Editing a nanobody against a PilZ domain-containing protein

The target is a PilZ domain-containing protein from Candidatus Omnitrophota.

Target sequence: MSQKVERRKYPRIRDENISIKLSGDGFDTITQSLDVSASGIYCKVDRPIPVMSRVQLVLSLPGKPNASHPITMNIDGVVVREHPVKKDGRVQYYDVAIFFNMLMPKERKSLIQYINSRVE

Starting nanobody, numbered sequentially along the chain: QVQLVESGGGSVQAGGSLRLSCAASGSISGIDAMGWFRQAPGKEREGVAALSTGSGITYYANSVKGRFTVSLDNAKNTVYLQMNSLKPEDTALYYCAAFDFVRDSDGRPVIVSYWGQGTQVTVSA

Folding the sequences together gives this model.
């Protein structure tokens, strides 16, 4: 029952209001993040995406209450974990972990600022 | 903390072979996956091959399937990348990476990554 416990300083949030569009070899899909940090994202997808697949992420962060548009960013990611979740022998969804292979400095700053504002 | 040190890079003619090594040290008992990435000049870094340290299942990018083999020597804590039938487009800086899928204090999964400094592979026509 014991689990590894992470104590690093990277801020992390659970925020189901972050929309994610994942694009890869022959697919587009939309999901919501479960956990997001500056190094990667954990989400559920409706199809298998093999480990080592390169994906493009378009993250839509909710704006400030008075903002007219959400903040969007494009991130190059790599799937580093994929696990089918089954119920009654049928795959319900896939848990995927996506490592942000390239996160531009402006995008990293925006993401960290969003995460920090959410933690308060 | 995990340290990764790559070796085995070099220059080879097209069709040749090279074997890369990545020695892991430090707090390595928690590493769940290890693999290889590469970055060619003017291109973005891409995944090449990986394995799960627990199950031994291996994964490959389509561009290297059938030519490259990733393996792990648990006794030496060393991951290898055997590269056969090398092509000029395999020329790149090759990085070893390790991934620790931990849970934070709230029980949520988090990706922690560790990277080596890279080893150059050059394949001439």
């Amino acid at each position: 029952m014991s689990q590894k416990v992470e104590r690093r300083k990277y801020p992390r949030i659970r925020d189901e209001n972050i929309s994610i569009k994942l694009s890869g070899d022959g697919f587009d899909t939309i999901t919501q993040s479960l956990d997001v940090s500056a190094s990667g994202i954990y989400c559920k997808v409706d199809r298998p995406i093999p480990v080592m697949s390169r994906v493009q992420l378009v993250l839509s962060l909710p704006g400030k209450p008075n903002a007219s548009h959400p903040i969007t960013m494009n991130i190059d990611g790599v799937v580093v974990r994929e696990h089918p979740v089954k119920k009654d022998g049928r795959v319900q969804y896939y848990d995927v972990a996506i490592f942000f292979n390239m996160l531009m400095p402006k995008e990293r700053k925006s993401l960290i600022q969003y995460i920090n504002s959410r933690v308060e | 903390q995990v340290q990764l040190v790559e070796s085995g890079g070099g220059s080879v003619q097209a069709g040749g072979s090279l074997r890369l090594s990545c020695a892991a040290s430090g707090s390595i008992s928690g590493i769940d996956a290890m693999g290889w990435f590469r970055q060619a000049p003017g291109k973005e870094r891409e995944g090449v091959a990986a394995l799960s340290t627990g199950s031994g299942i291996t994964y490959y990018a389509n561009s290297v399937k059938g030519r490259f083999t990733v393996s792990l020597d648990n006794a030496k804590n060393t991951v290898y990348l055997q590269m056969n039938s090398l092509k000029p487009e395999d020329t790149a800086l090759y990085y070893c990476a390790a991934f620790d899928f931990v849970r934070d204090s709230d029980g949520r999964p988090v990706i922690v990554s560790y990277w080596g400094q890279g080893t150059q592979v050059t394949v001439s026509a």

Every structure and binding outcome here comes from prediction, and nothing has been measured.

The first design changes F to Y at position 99, in the nanobody's CDR3. The starting model leaves the nanobody's placement uncertain, so we can assign no contacts to the phenylalanine. The edit is predicted to be deleterious. The placement remains unresolved, leaving no contacts to explain the cost of the hydroxyl, and the starting sequence stays as the current lead.

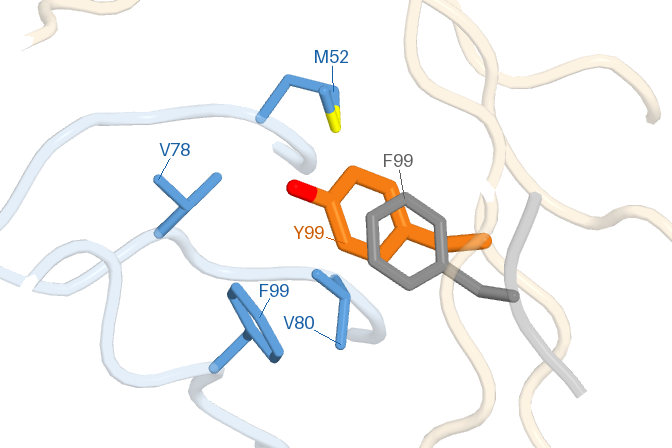
F to Y at position 99 near target M52, V78, V80 and F99, with the old side chain gray, the new one orange and the target's residues blue. Here and below, any dashes link polar atoms that lie close in one sampled model; some don't hold up in repeat predictions, and the text doesn't count them.

Next comes V to I at position 112, another CDR3 residue with no reliable partner. This is predicted to be neutral. The slightly larger side chain does nothing to settle the docking, and we keep valine.

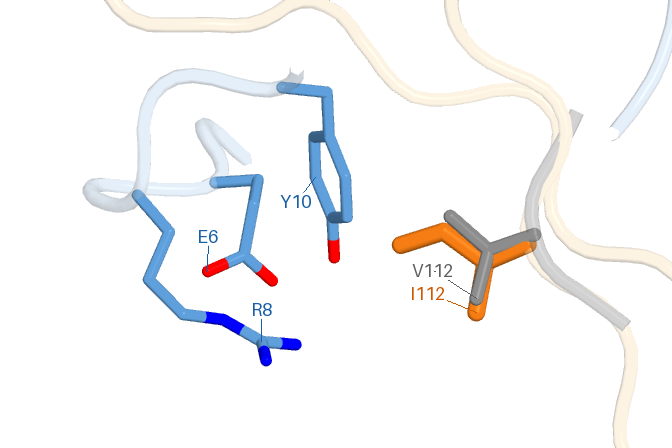
V to I at position 112, with target E6, R8 and Y10.

We return to the unplaced phenylalanine with F to W at position 99. The computed result is essentially unchanged. Tryptophan does rest against target V80, but that hydrophobic contact brings no net gain, and the edit is not carried forward.

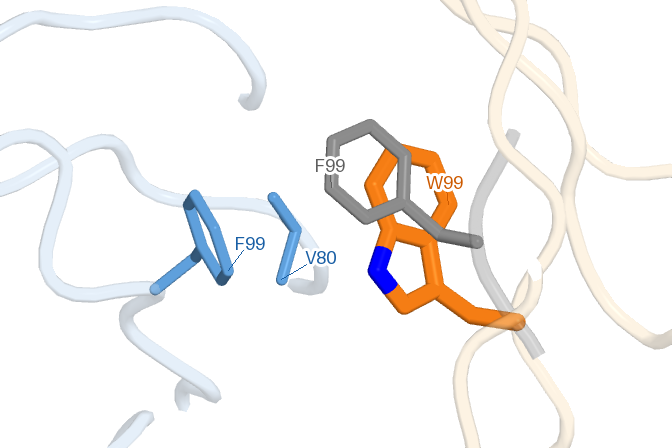
F to W at position 99, with target V80 and F99.

Now take S to L at position 113, where the CDR3 serine has no dependable contacts. The edit is computed to be unfavorable. The model still cannot position the nanobody, so the cause is unclear, and serine stays.

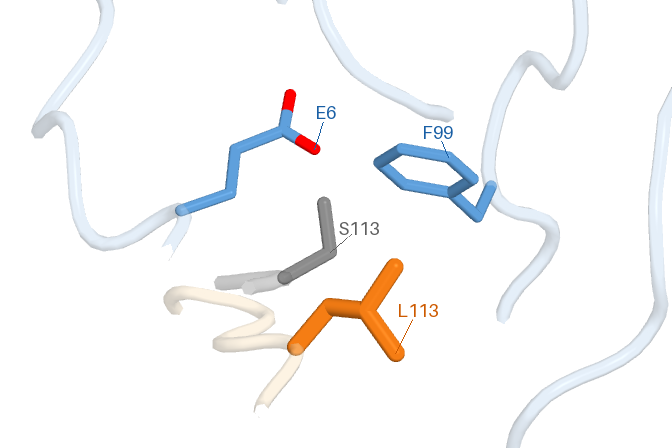
S to L at position 113, with target E6 and F99.

The same serine is replaced in the next design, S to P at position 113. This edit is predicted to stabilize the complex, and it gives us a new lead. Proline lies against target Y10 and F99. Its ring probably suits those aromatic faces, and its restricted backbone may also help to set the loop's path.

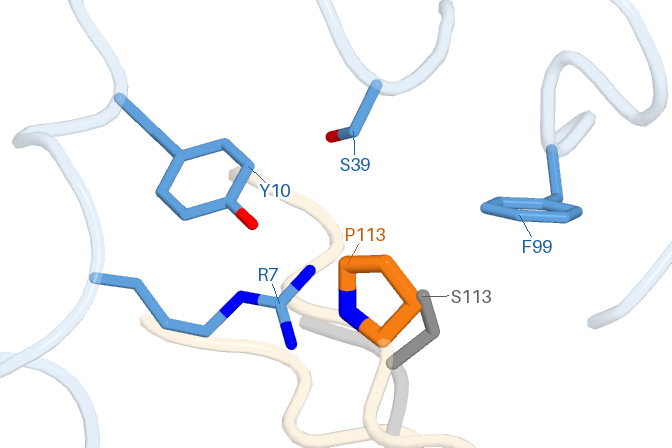
S to P at position 113, with target R7, Y10, S39 and F99.

On that background we try V to D at position 102, where the CDR3 valine only grazes target K4. The change is predicted to be beneficial and joins the current lead. The nanobody shifts, and the aspartate brushes target R12. Meanwhile, nanobody R108 moves away from the like charge of target R14 and settles against target R12. An acid plausibly suits this arginine-rich region, although the gain may owe as much to the repositioning.

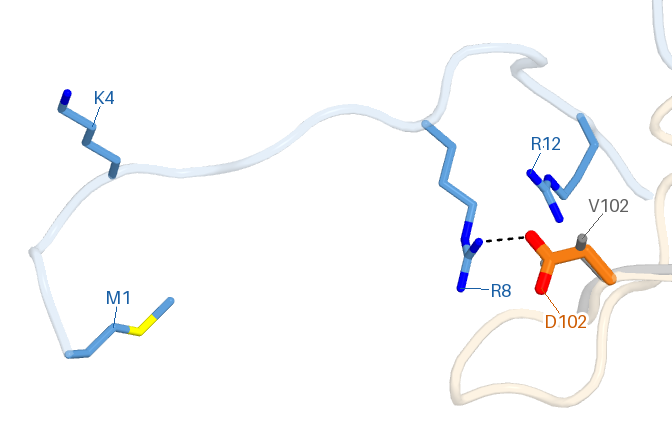
V to D at position 102, with target M1, K4, R8 and R12.

Next door is R to T at position 103, replacing an arginine that sits close to the positive charge of target R81. The edit is predicted to destabilize the complex severely, so arginine stays. Threonine finds no lasting partner, and nanobody P113 loses target Y10. Elsewhere, nanobody E44, I111 and V112 pick up target M102, G40 and R7, respectively. These contacts do not explain so large a loss, though the arginine may help to shape the loop. Removing an apparent repulsion is no guarantee of improvement.

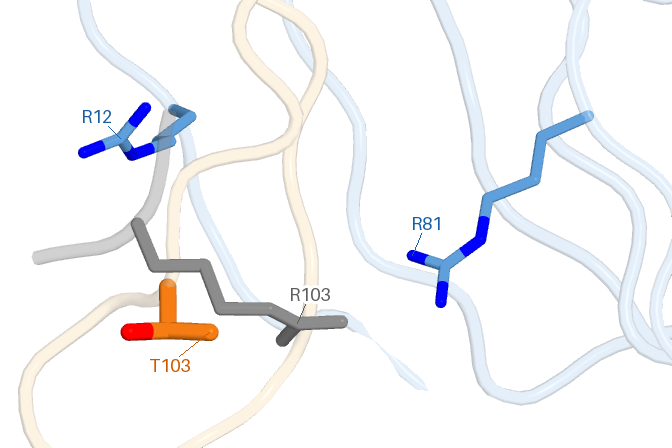
R to T at position 103, with target R12 and R81.

Then we have D to N at position 102, where the aspartate lightly touches target R12. The prediction is unfavorable, and we retain aspartate. Asparagine makes only a glancing contact, now with target R7. Since the two side chains are similar in size and shape, the negative charge is probably what matters.

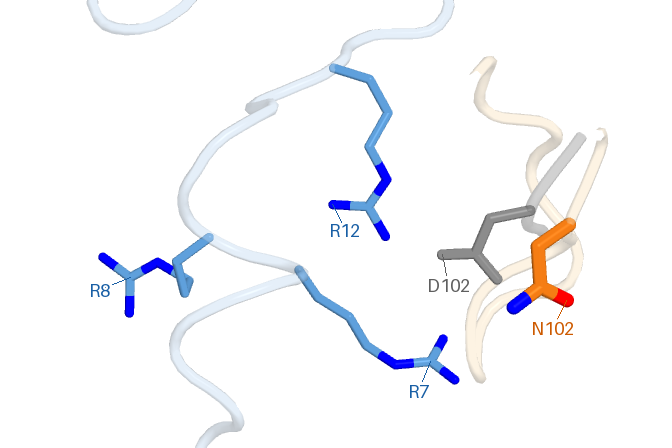
D to N at position 102, with target R7, R8 and R12.

The following design combines A to L at position 33, in CDR1, with G to R at position 54, in CDR2. Neither old residue has a consistent contact with the target. Together, the edits are predicted to be strongly beneficial, and both enter the current lead. Leucine reaches target V51 and V80, while the arginine has no steady partner. In CDR3, D102 gains a backbone hydrogen bond with target R12, and I111 meets target V80. Better coverage of the hydrophobic patch is an appealing explanation, but neither edit is tested alone, so the credit belongs to the pair.

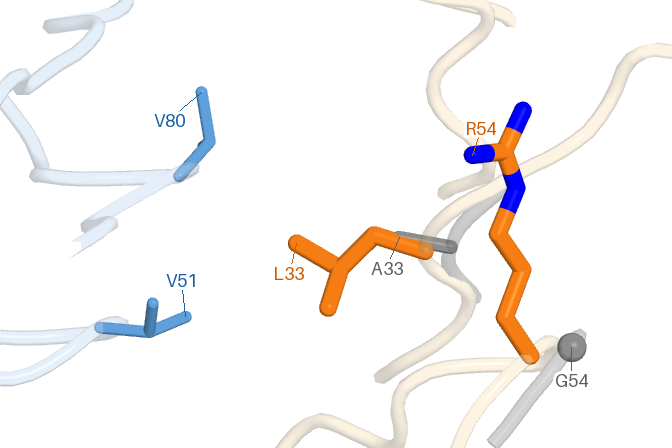
A to L at position 33 and G to R at position 54, with target V51 and V80.

Consider I to H at position 111. This CDR3 isoleucine makes a backbone hydrogen bond with target S39 and nestles among target G40, Y42, V80, A97, I98 and F99. The edit is computed to be highly unfavorable and is dropped. The nanobody moves, and histidine leaves that surface to hydrogen bond with target R12. Nanobody D102 and R108 lose their backbone hydrogen bonds to that arginine, and D102 loses its salt bridge too. Isoleucine appears to be an anchor, filling a largely nonpolar site that a polar ring fits poorly.

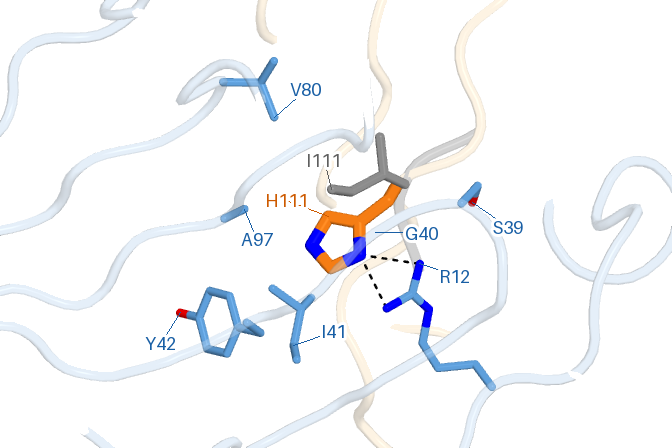
I to H at position 111, with target R12, S39, G40, I41, Y42, V80 and A97.

In CDR2 we try Y to R at position 59, where tyrosine leans on target V51 and M52. This is predicted to be deleterious, and tyrosine remains. Arginine touches the same residues, so the likely problem is chemical: it brings a charge to a hydrophobic patch.

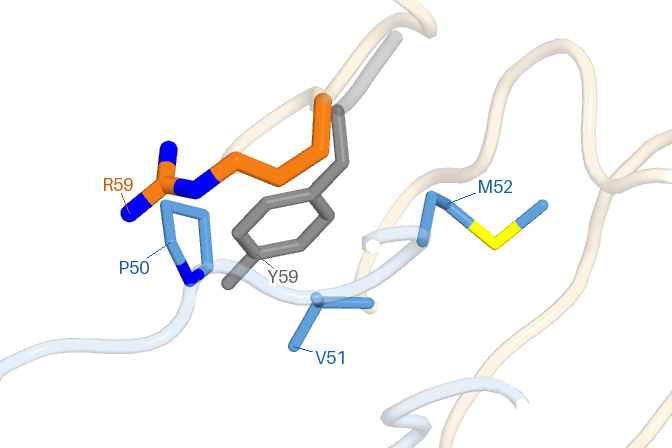
Y to R at position 59, with target P50, V51 and M52.

Back in CDR3, the edit is P to R at position 109, where proline rests on target D35 and Y42. The design is computed to be favorable and becomes the current lead. Arginine keeps those contacts and adds salt bridges to target D35 and D95, which seem to outweigh its closeness to target R14 and R81. Nearby, nanobody G107 gains a backbone hydrogen bond with target R14, and nanobody R108 reaches target I13. Nanobody D102 gives up its backbone hydrogen bond with target R12, while nanobody R103 is no longer close to target R81.

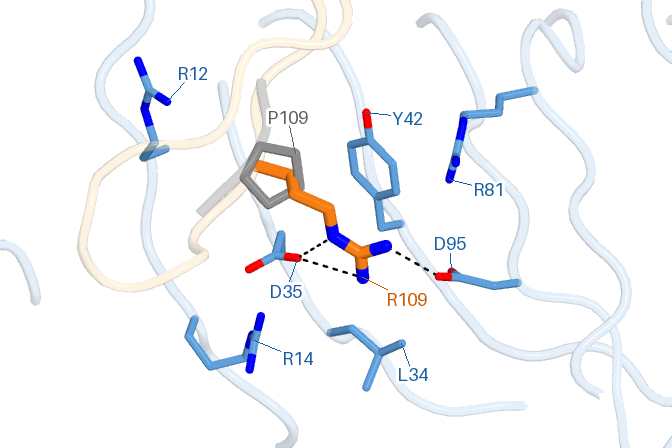
P to R at position 109, with target R12, R14, L34, D35, Y42, R81 and D95.

We revisit the tyrosine on target V51 and M52 with Y to V at position 59. Here the predicted effect is neutral, and the current lead stands. Valine maintains the same contacts. Set beside the arginine result, this suggests that the patch needs a nonpolar surface but does not require an aromatic ring.

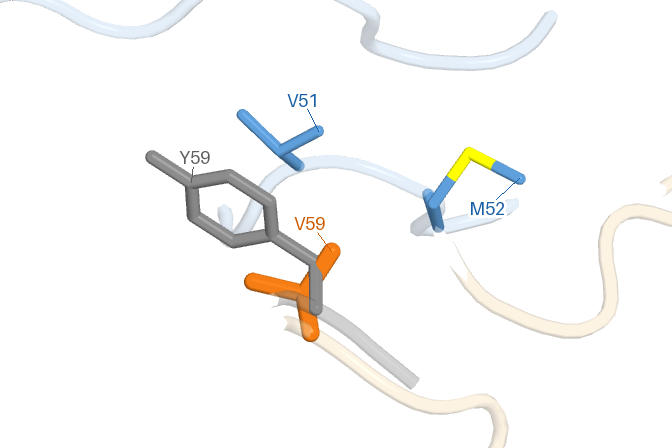
Y to V at position 59, with target V51 and M52.

Another design makes P to F at position 113, where proline now contacts only target F99. The computed stability hardly changes, so proline is kept. Phenylalanine holds on to target F99 and adds target S39, but nanobody I111 loses target V80, and these changes may cancel. Proline's rigidity seems dispensable by this stage.

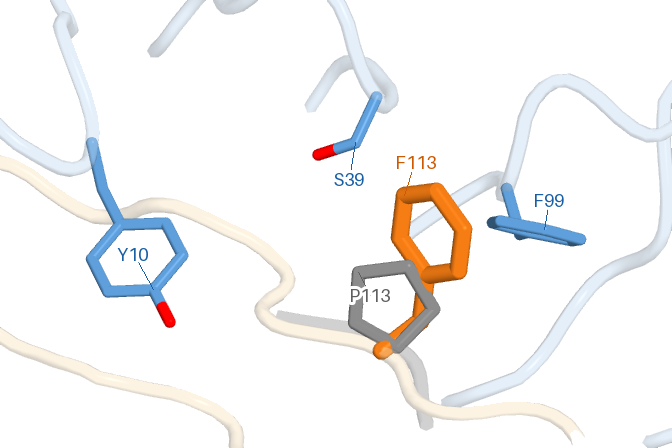
P to F at position 113, with target Y10, S39 and F99.

Now we pair Y to I at position 59 with R to D at position 109. The tyrosine covers target V51 and M52, while the arginine bridges to target D35 and D95, lies on target Y42 and sits near target R14 and R81. The combination is predicted to destabilize the complex markedly, and neither edit is kept. Isoleucine preserves the tyrosine's contacts. Aspartate still touches target Y42 and makes a backbone hydrogen bond with target D35, but the salt bridges are gone and it now faces D35 with a like charge. Nanobody L33 also loses target V51, while nanobody E44 and P113 gain target R54 and S39, respectively. Because valine is tolerated at position 59, the charge reversal is the likelier cause, though this design cannot separate the edits.

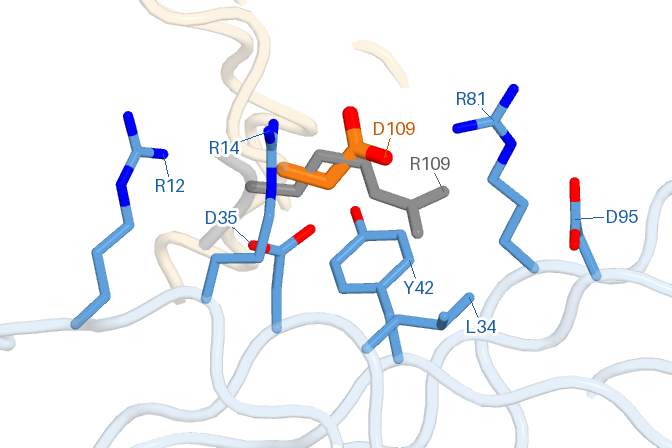
R to D at position 109, with target R12, R14, L34, D35, Y42, R81 and D95.

The best design overall is the one that introduced arginine at position 109. It carries L33, R54, D102, R109 and P113, has a confidently modelled interface, and is predicted to bind far better than the start.

Final sequence: QVQLVESGGGSVQAGGSLRLSCAASGSISGIDLMGWFRQAPGKEREGVAALSTRSGITYYANSVKGRFTVSLDNAKNTVYLQMNSLKPEDTALYYCAAFDFDRDSDGRRVIVPYWGQGTQVTVSA

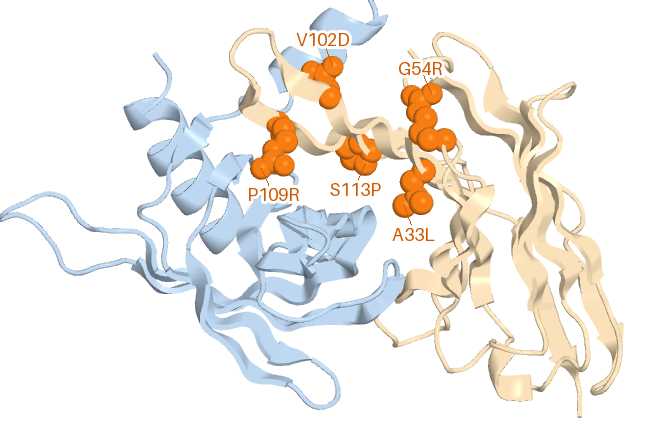
The whole final complex, with the target pale blue, the nanobody pale orange and the side chains that differ from the start as orange spheres.

So what does this target want from a binder? The predictions favor nonpolar coverage of its hydrophobic face, centered on an isoleucine at nanobody position 111, against target Y42, V80, A97, I98 and F99. Around it, nanobody L33, kept together with R54, covers target V51 and V80, tyrosine or valine at 59 covers target V51 and M52, and proline or phenylalanine at 113 meets target F99. Unchanged nanobody residues extend this surface, including F37 on target M52 and V78, F99 and F101 on target V80, and W115 on target F99.

At the charged edge, the predictions favor an acid at nanobody position 102 for target R12 and an arginine at 109 for target D35 and D95, with nanobody G107 and R108 making backbone hydrogen bonds to target R14 and R12. They also favor keeping nanobody R103 and F99. They argue against histidine at the 111 anchor, arginine at 59, loss of the charge at 102 and, less certainly, an acid at 109.